User: The target is a RelE/ParE family toxin from a type II toxin-antitoxin system of Planctomycetia, possibly one domain of it.

Target sequence: MKYEVVLSLEAVEDVLRITITSQAKAEVVKAAKQIQEALCDDPAGAGEHLSEGLYFIDREPLRGFYTIDKDEMTVEIVQVKLV

Starting nanobody: DVQLVESGGGLVQAGGSLRVSCAASGRTDDIYVMGWFRQAPGKEREFVAAIRWIDGTTYYADSVKGRFTISRDSAKNTVYLQMNSLKPEDTAVYYCAAIELNFRRGVDRPRTYMYWGQGTQVTVSS

Backbone model:
């Protein structure tokens, strides 16, 4: 009944790049985990619709951009930025 | 936050078997992918095997398929690499790696992993 939340390779690299440059590395990793956890139940409701099937969600200091595949019950985080 | 310690390396004759282990400690409930890499002297670190924690999906380098098996014991937060039919070219330092992000592509890339062990030496004599 839950969505599987998966990061694309680019999103993984985004998180790692942000982590490497951060003075608060643990907080970056924690935020990435919180984003993954927040999208498991109701990903359309948890974040905000941006355009054409693209959503975003904030967990400070990160913004995750994601798509939802209802047929596969999968959320893909396609990009992560610092906010 | 996560520490990885490899063990079980040693000297073994070609054709033999060896099992190496990687024990994770710290905040291990958050680990999503664990993998094994190896590095021979003068060579780049290369992918050996990985396992996704959520569904147990395994990945193997072509050079070890059919000979090596990655597995896990979630009760002990430990991943294992069973190495059978060992060859001299399997000689290397074997490193355990882990990441707290769930992903399916790029498990064979060292750059996707956040935590690394110190390595355990495996030597296969002819």
């Amino acid at each position: 009944m839950k969505y599987e939340v998966v990061l694309s390779l680019e999103a993984v690299e985004d998180v790692l790049r942000i982590t490497i440059t951060s003075q608060a590395k643990a907080e970056v990793v924690k935020a990435a985990k919180q984003i993954q956890e927040a999208l498991c139940d109701d990903p359309a409701g948890a974040g905000e619709h941006l355009s054409e099937g693209l959503y975003f969600i904030d967990r400070e200091p990160l913004r995750g951009f994601y798509t939802i595949d209802k047929d596969e019950m999968t959320v893909e985080i396609v990009q992560v930025k610092l906010v | 936050d996560v520490q990885l310690v490899e063990s079980g390396g040693g000297l073994v004759q070609a054709g033999g078997s060896l099992r190496v282990s990687c024990a994770a400690s710290g905040r291990t409930d958050d680990i999503y992918v664990m993998g094994w890499f190896r590095q021979a002297p003068g060579k780049e670190r290369e992918f050996v095997a990985a396992i996704r924690w959520i569904d147990g999906t395994t990945y193997y380098a072509d050079s070890v398929k059919g000979r090596f098996t990655i597995s896990r014991d979630s009760a002990k937060n430990t991943v294992y690499l069973q190495m059978n039919s060992l060859k001299p070219e399997d000689t290397a330092v074997y490193y355990c790696a882990a990441i707290e992000l769930n992903f399916r592509r790029g498990v064979d890339r060292p750059r996707t992993y956040m935590y690394w062990g110190q390595g355990t030496q495996v030597t296969v004599s002819s």

Where is the site?

Model: It spans the target's strand from Glu4 to Leu7, the helix from Leu9 to Leu16 and the helical stretch from Val29 to Glu37. The nanobody meets it mainly with CDR3, and its numbering is sequential along the chain. All structures and outcomes here are computed, not measured, and may be mistaken.

User: What does L101F/R109K/T112I do in the nanobody's CDR3?

Model: It is predicted to leave binding about the same, so the starting design remains the baseline. Phe101 keeps leucine's contacts with target Leu7 and Val15, trading Val12 for Ala32 and Lys33. Ile112 adds target Leu9, which Lys109 gives up. Gains and losses may cancel.

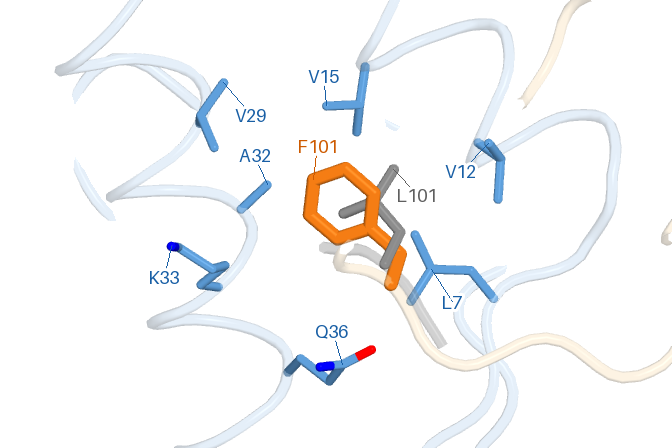
L101F near target Leu7, Val15 and Ala32, with the old side chain gray, the new one orange and target residues blue. Dashes in these pictures mark polar contacts in a single prediction; some don't hold up in repeat predictions, and the text doesn't count them.

User: And I99L, also in CDR3?

Model: That is expected to hurt badly. Ile99 rests against target Leu16, while the leucine variant has no reliable placement. Side-chain shape may matter, but the contacts cannot say how.

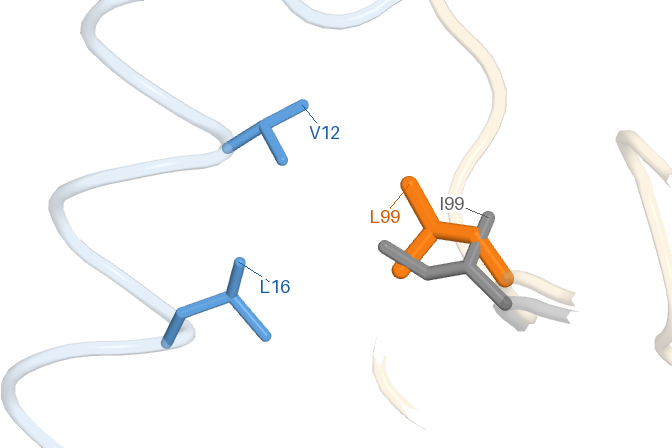
I99L beside target Val12 and Leu16.

User: What about F103Y?

Model: It is predicted to improve binding and becomes the baseline. The ring still lies against target Val12 and now reaches Leu7 too, so broader packing is a plausible reason.

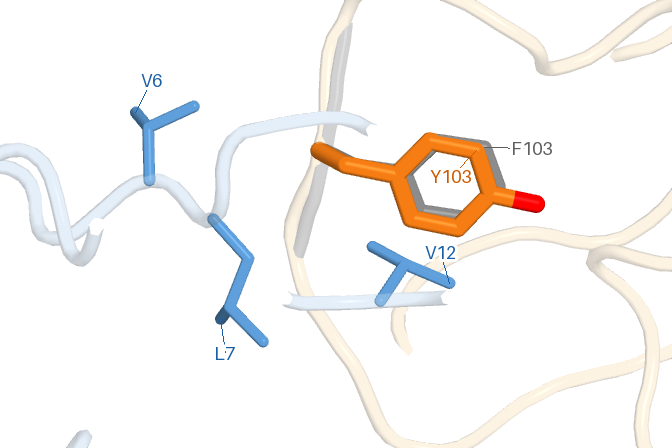
F103Y with target Val6, Leu7 and Val12.

User: How does R104S/R105S/R111Y fare?

Model: The variant is predicted to bind far worse, and no dependable complex emerges. Arg104 gives up a salt bridge to target Glu4 and packing against Val6, whereas Arg105 and Arg111 only graze the target in the baseline. No single edit can be blamed.

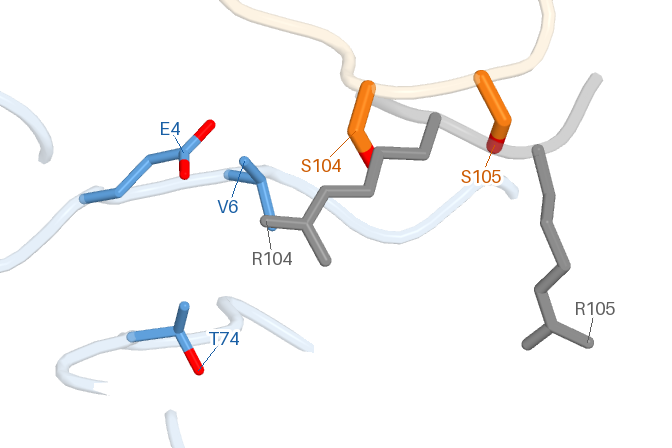
R104S/R105S near target Glu4 and Val6.

User: What happens with L101S/R109M/Y115L?

Model: It is predicted to impair binding severely, leaving the pose uncertain. Leu101 sits among target Leu7, Val12 and Val15, a greasy patch that small, polar serine probably fills poorly. Replacing Arg109, which leans on target Leu9, or Tyr115, which skims Val29, could also contribute.

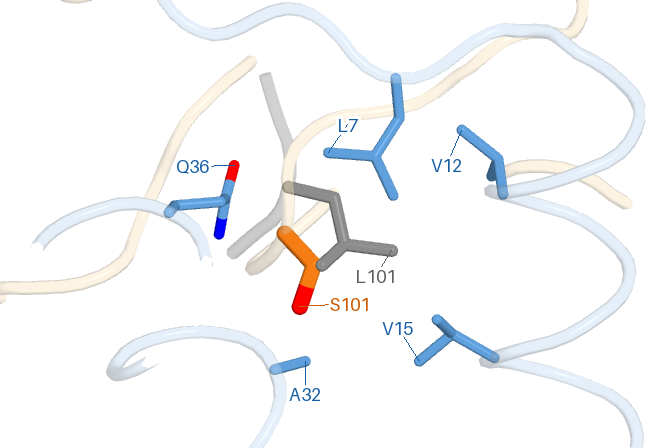
L101S, laid onto the earlier pose, among target Leu7, Val12 and Val15.

User: And Y103I/R104D/T112I?

Model: Together these are expected to help, giving a new baseline. Ile103 shifts from tyrosine's target partners, Leu7 and Val12, to Leu9 and Val12, and Ile112 covers the same pair. Asp104 loses the salt bridge to target Glu4. Added hydrophobic packing may outweigh that loss, though the edits aren't separated.

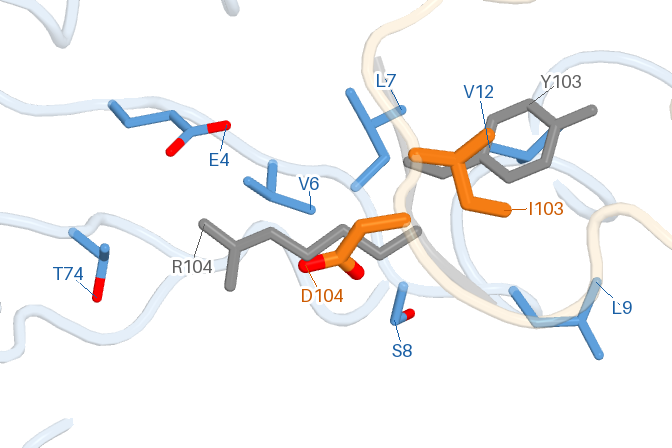
Y103I/R104D with target Glu4, Val6, Leu9 and Val12.

User: What of I103P/D104S/R105S/I112T?

Model: Much worse binding is predicted. Ser104 gains hydrogen bonds to the backbone of target Leu7, but Pro103 and Thr112 make only glancing contacts where the isoleucines cover Leu9 and Val12. Uncovering that helix face is the likely cost.

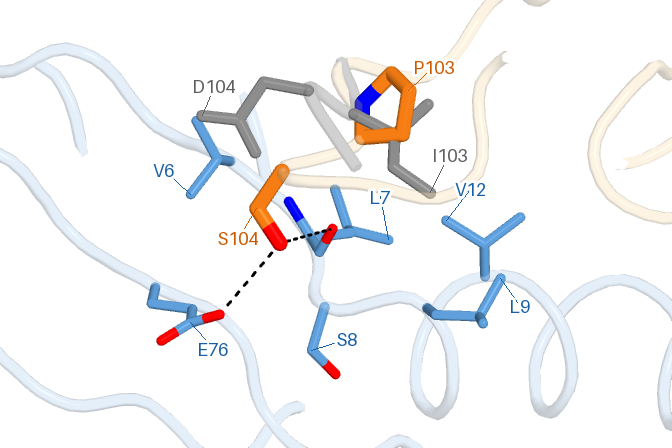
D104S/I103P near target Leu7, Leu9 and Val12.

User: What does L101I do alone?

Model: It is expected to hurt greatly. Leu101 nestles among target Leu7, Val12, Val15 and Ala32, but the isoleucine variant finds no convincing pose. Both are hydrophobic and equal in size, so branching next to the backbone probably fits poorly here.

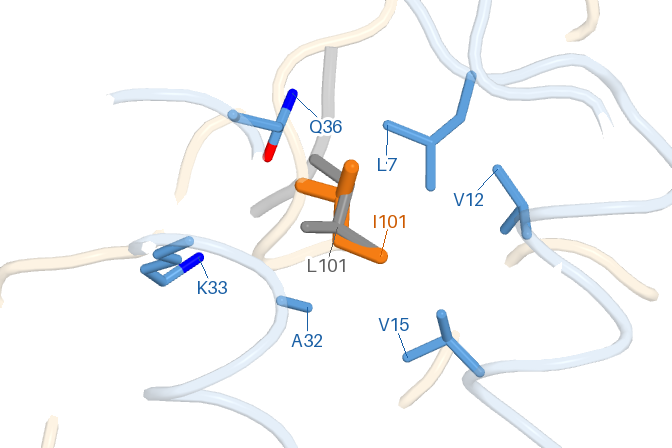
L101I among target Leu7, Val12, Val15 and Ala32.

User: How about I103F/D104K/R109N/I112V?

Model: This set is predicted to impair binding sharply. Lys104 restores a salt bridge to target Glu4, yet positions 103, 109 and 112 all stop packing against Leu9. The charge pair apparently cannot make up for that.

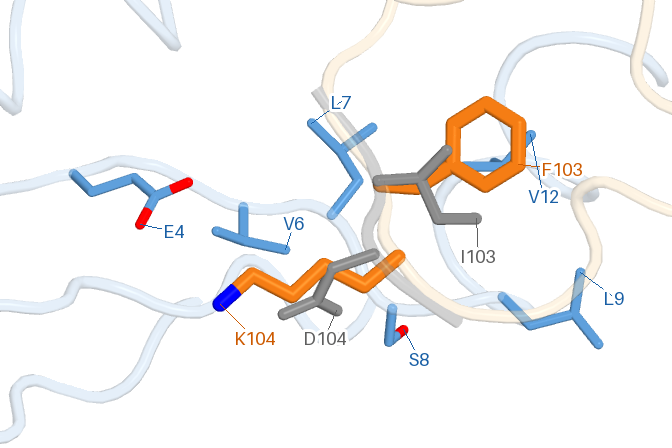
I103F/D104K beside target Glu4, Leu9 and Val12.

User: And I99L/L101F/D104S/R109K?

Model: This variant is predicted to bind better and takes over as the baseline. Phe101 again trades target Val12 for Lys33, keeping Leu7, Val15 and Ala32. Where Asp104 only brushes target Val6, Ser104 packs against it, pairs backbones with Leu7 and hydrogen-bonds to Glu76. Lys109 lets go of Leu9, and Leu99 merely grazes Val12. Each edit appears in an earlier round that brings no gain, so context seems to matter.

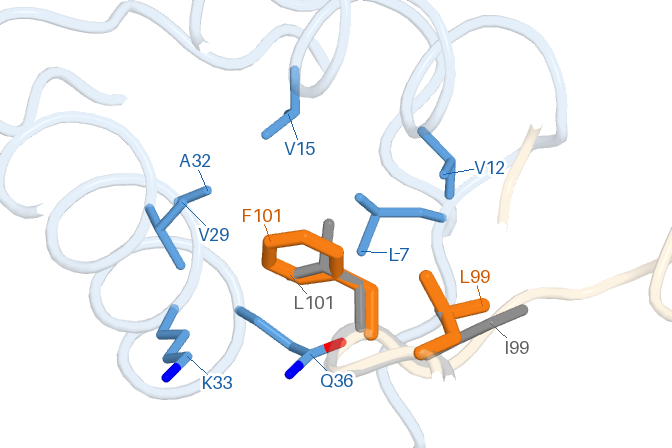
L101F/I99L with target Leu7, Val15, Ala32 and Lys33.

User: What does D30W do in CDR1?

Model: It is expected to hurt. Tryptophan still touches target Lys33 but cannot form aspartate's salt bridge, and the nanobody's Tyr32 loses target Gln36. These losses seem to outweigh removing a negative charge near Glu37.

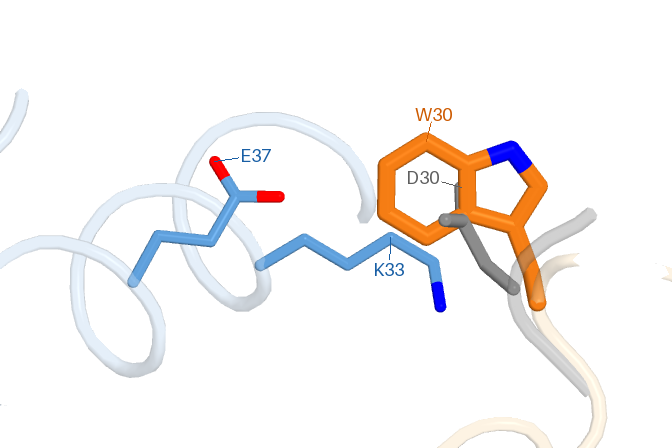
D30W beside target Lys33 and Glu37.

User: And D55S in CDR2?

Model: It is predicted to improve binding and joins the baseline. Neither residue holds a steady target contact, and the nanobody's Arg52 loses its salt bridge to target Glu4, so the contacts don't explain the gain.

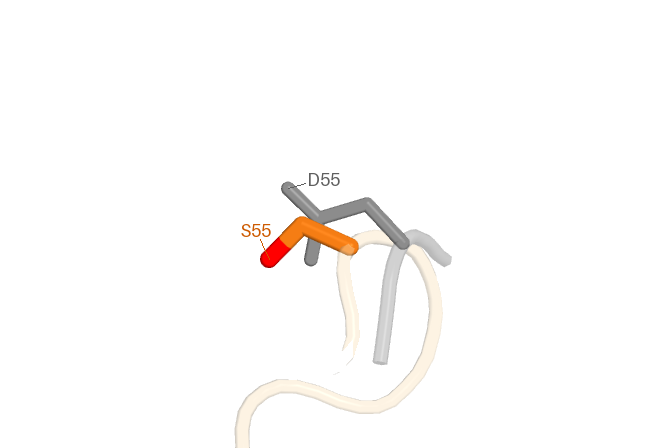
D55S, with no target residue close enough to be drawn.

User: Back in CDR3, what about I103L?

Model: The variant is predicted to bind much worse. Leucine touches target Leu9 and Val12 just as isoleucine does, but neighboring Ser104 loses a hydrogen bond to the Leu7 backbone. Isoleucine's shape may help position the loop along the strand.

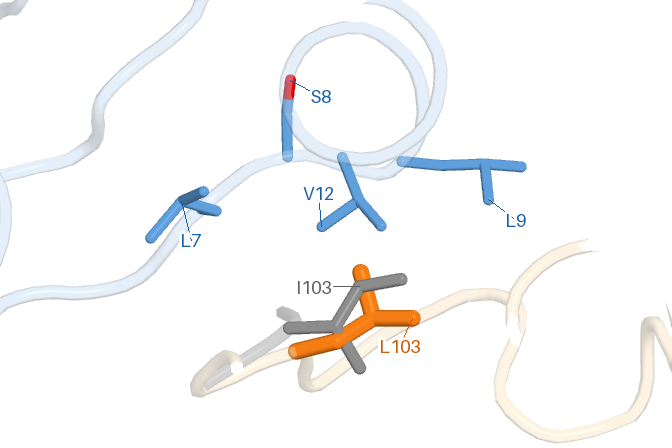
I103L near target Leu7, Leu9 and Val12.

User: How does F101P/S104T/R105N do?

Model: It is expected to hurt heavily, with no trustworthy pose. Proline removes the ring spanning the target's hydrophobic patch and constrains the backbone. Threonine may disturb Ser104's bonds to target Leu7 and Glu76, and Arg105's contact with Leu9 is also at stake. Their shares are unknown.

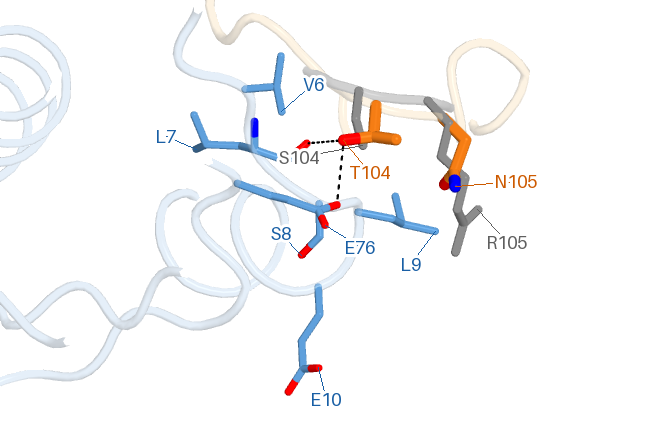
S104T/R105N near target Leu7, Leu9 and Glu76.

User: And Y32L/I103M/S104A/R105S?

Model: These are predicted to impair binding greatly. Met103 keeps target Leu9 and Val12, but Ala104 loses serine's hydrogen bonds. Leu32 in CDR1 and Ser105 retain only faint contact with target Gln36 and Leu9, respectively. The losses probably add up.

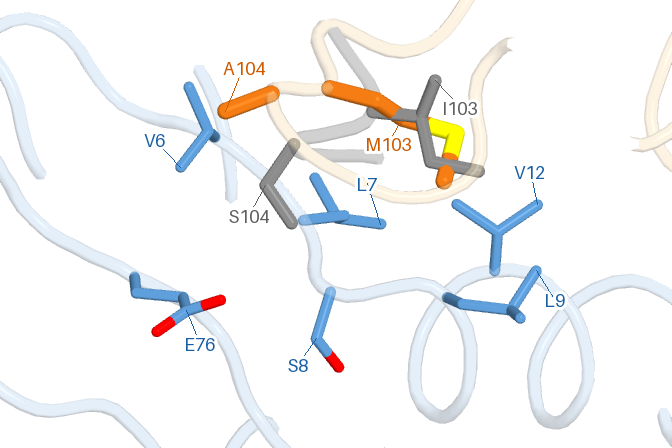
I103M/S104A with target Leu7, Leu9, Val12 and Glu76.

User: What about D30R/R105T/R111H/I112W?

Model: Far worse binding is predicted, and the pose shifts. Arg30 and His111 lose the salt bridges to target Lys33 and Glu13, and the nanobody's Glu100 also parts from Lys33. Trp112 lies on target Leu9 instead of Val12, while Thr105 scarcely reaches Leu9. Lost charge pairing and added bulk could both contribute.

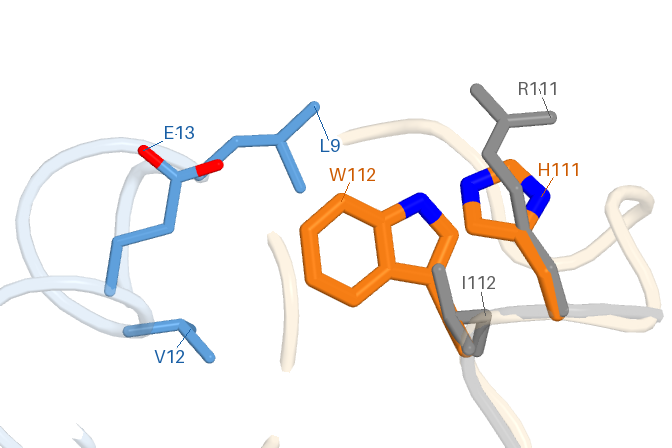
I112W/R111H near target Leu9, Val12 and Glu13, with the old binder laid onto the new pose.

User: And F101V?

Model: It is expected to hurt a great deal. Valine touches target Leu7 and Val12 but misses Val15, Ala32 and Lys33, and Glu100 loses its salt bridge to Lys33. Valine is probably too short and, like isoleucine, branches next to the backbone.

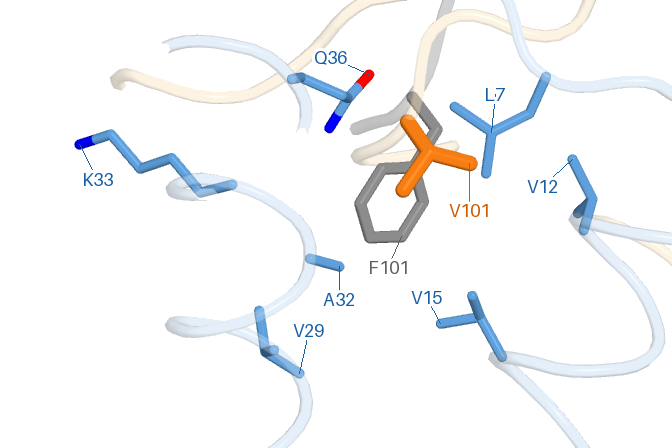
F101V among target Leu7, Val12, Val15 and Ala32.

User: Which design comes out best overall?

Model: The baseline set by D55S, which is predicted to bind far better than the start, with a confidently modelled interface. Relative to the start it carries D55S/I99L/L101F/F103I/R104S/R109K/T112I.

Final nanobody: DVQLVESGGGLVQAGGSLRVSCAASGRTDDIYVMGWFRQAPGKEREFVAAIRWISGTTYYADSVKGRFTISRDSAKNTVYLQMNSLKPEDTAVYYCAALEFNISRGVDKPRIYMYWGQGTQVTVSS

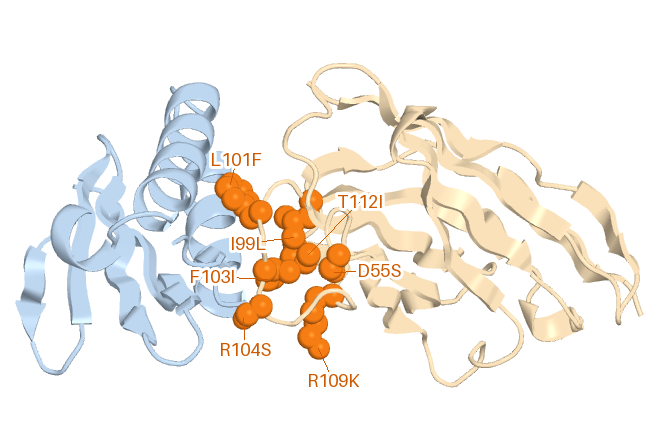
The final complex, with the target pale blue, the binder pale orange and side chains that differ from the start as orange spheres.

User: What does this target want from a binder?

Model: The predictions favor an interface carried by nanobody positions 101 to 104. Position 101 suits phenylalanine or leucine, filling the patch around target Leu7, Val15 and Ala32. Asn102, never varied, hydrogen-bonds along the target strand. Isoleucine at 103 covers target Leu9 and Val12, supported by Ile112. In this setting, serine at 104 bonds to target Leu7 and Glu76. At the rim, the favored design pairs Asp30 and Glu100 with target Lys33, and Arg111 with Glu13, while salt bridges to Glu4 appear dispensable.

The predictions disfavor small or beta-branched residues at 101, leucine at 103, uncovering target Leu9 and giving up the acidic side chain at 30. Even swaps between leucine and isoleucine can carry a large predicted cost.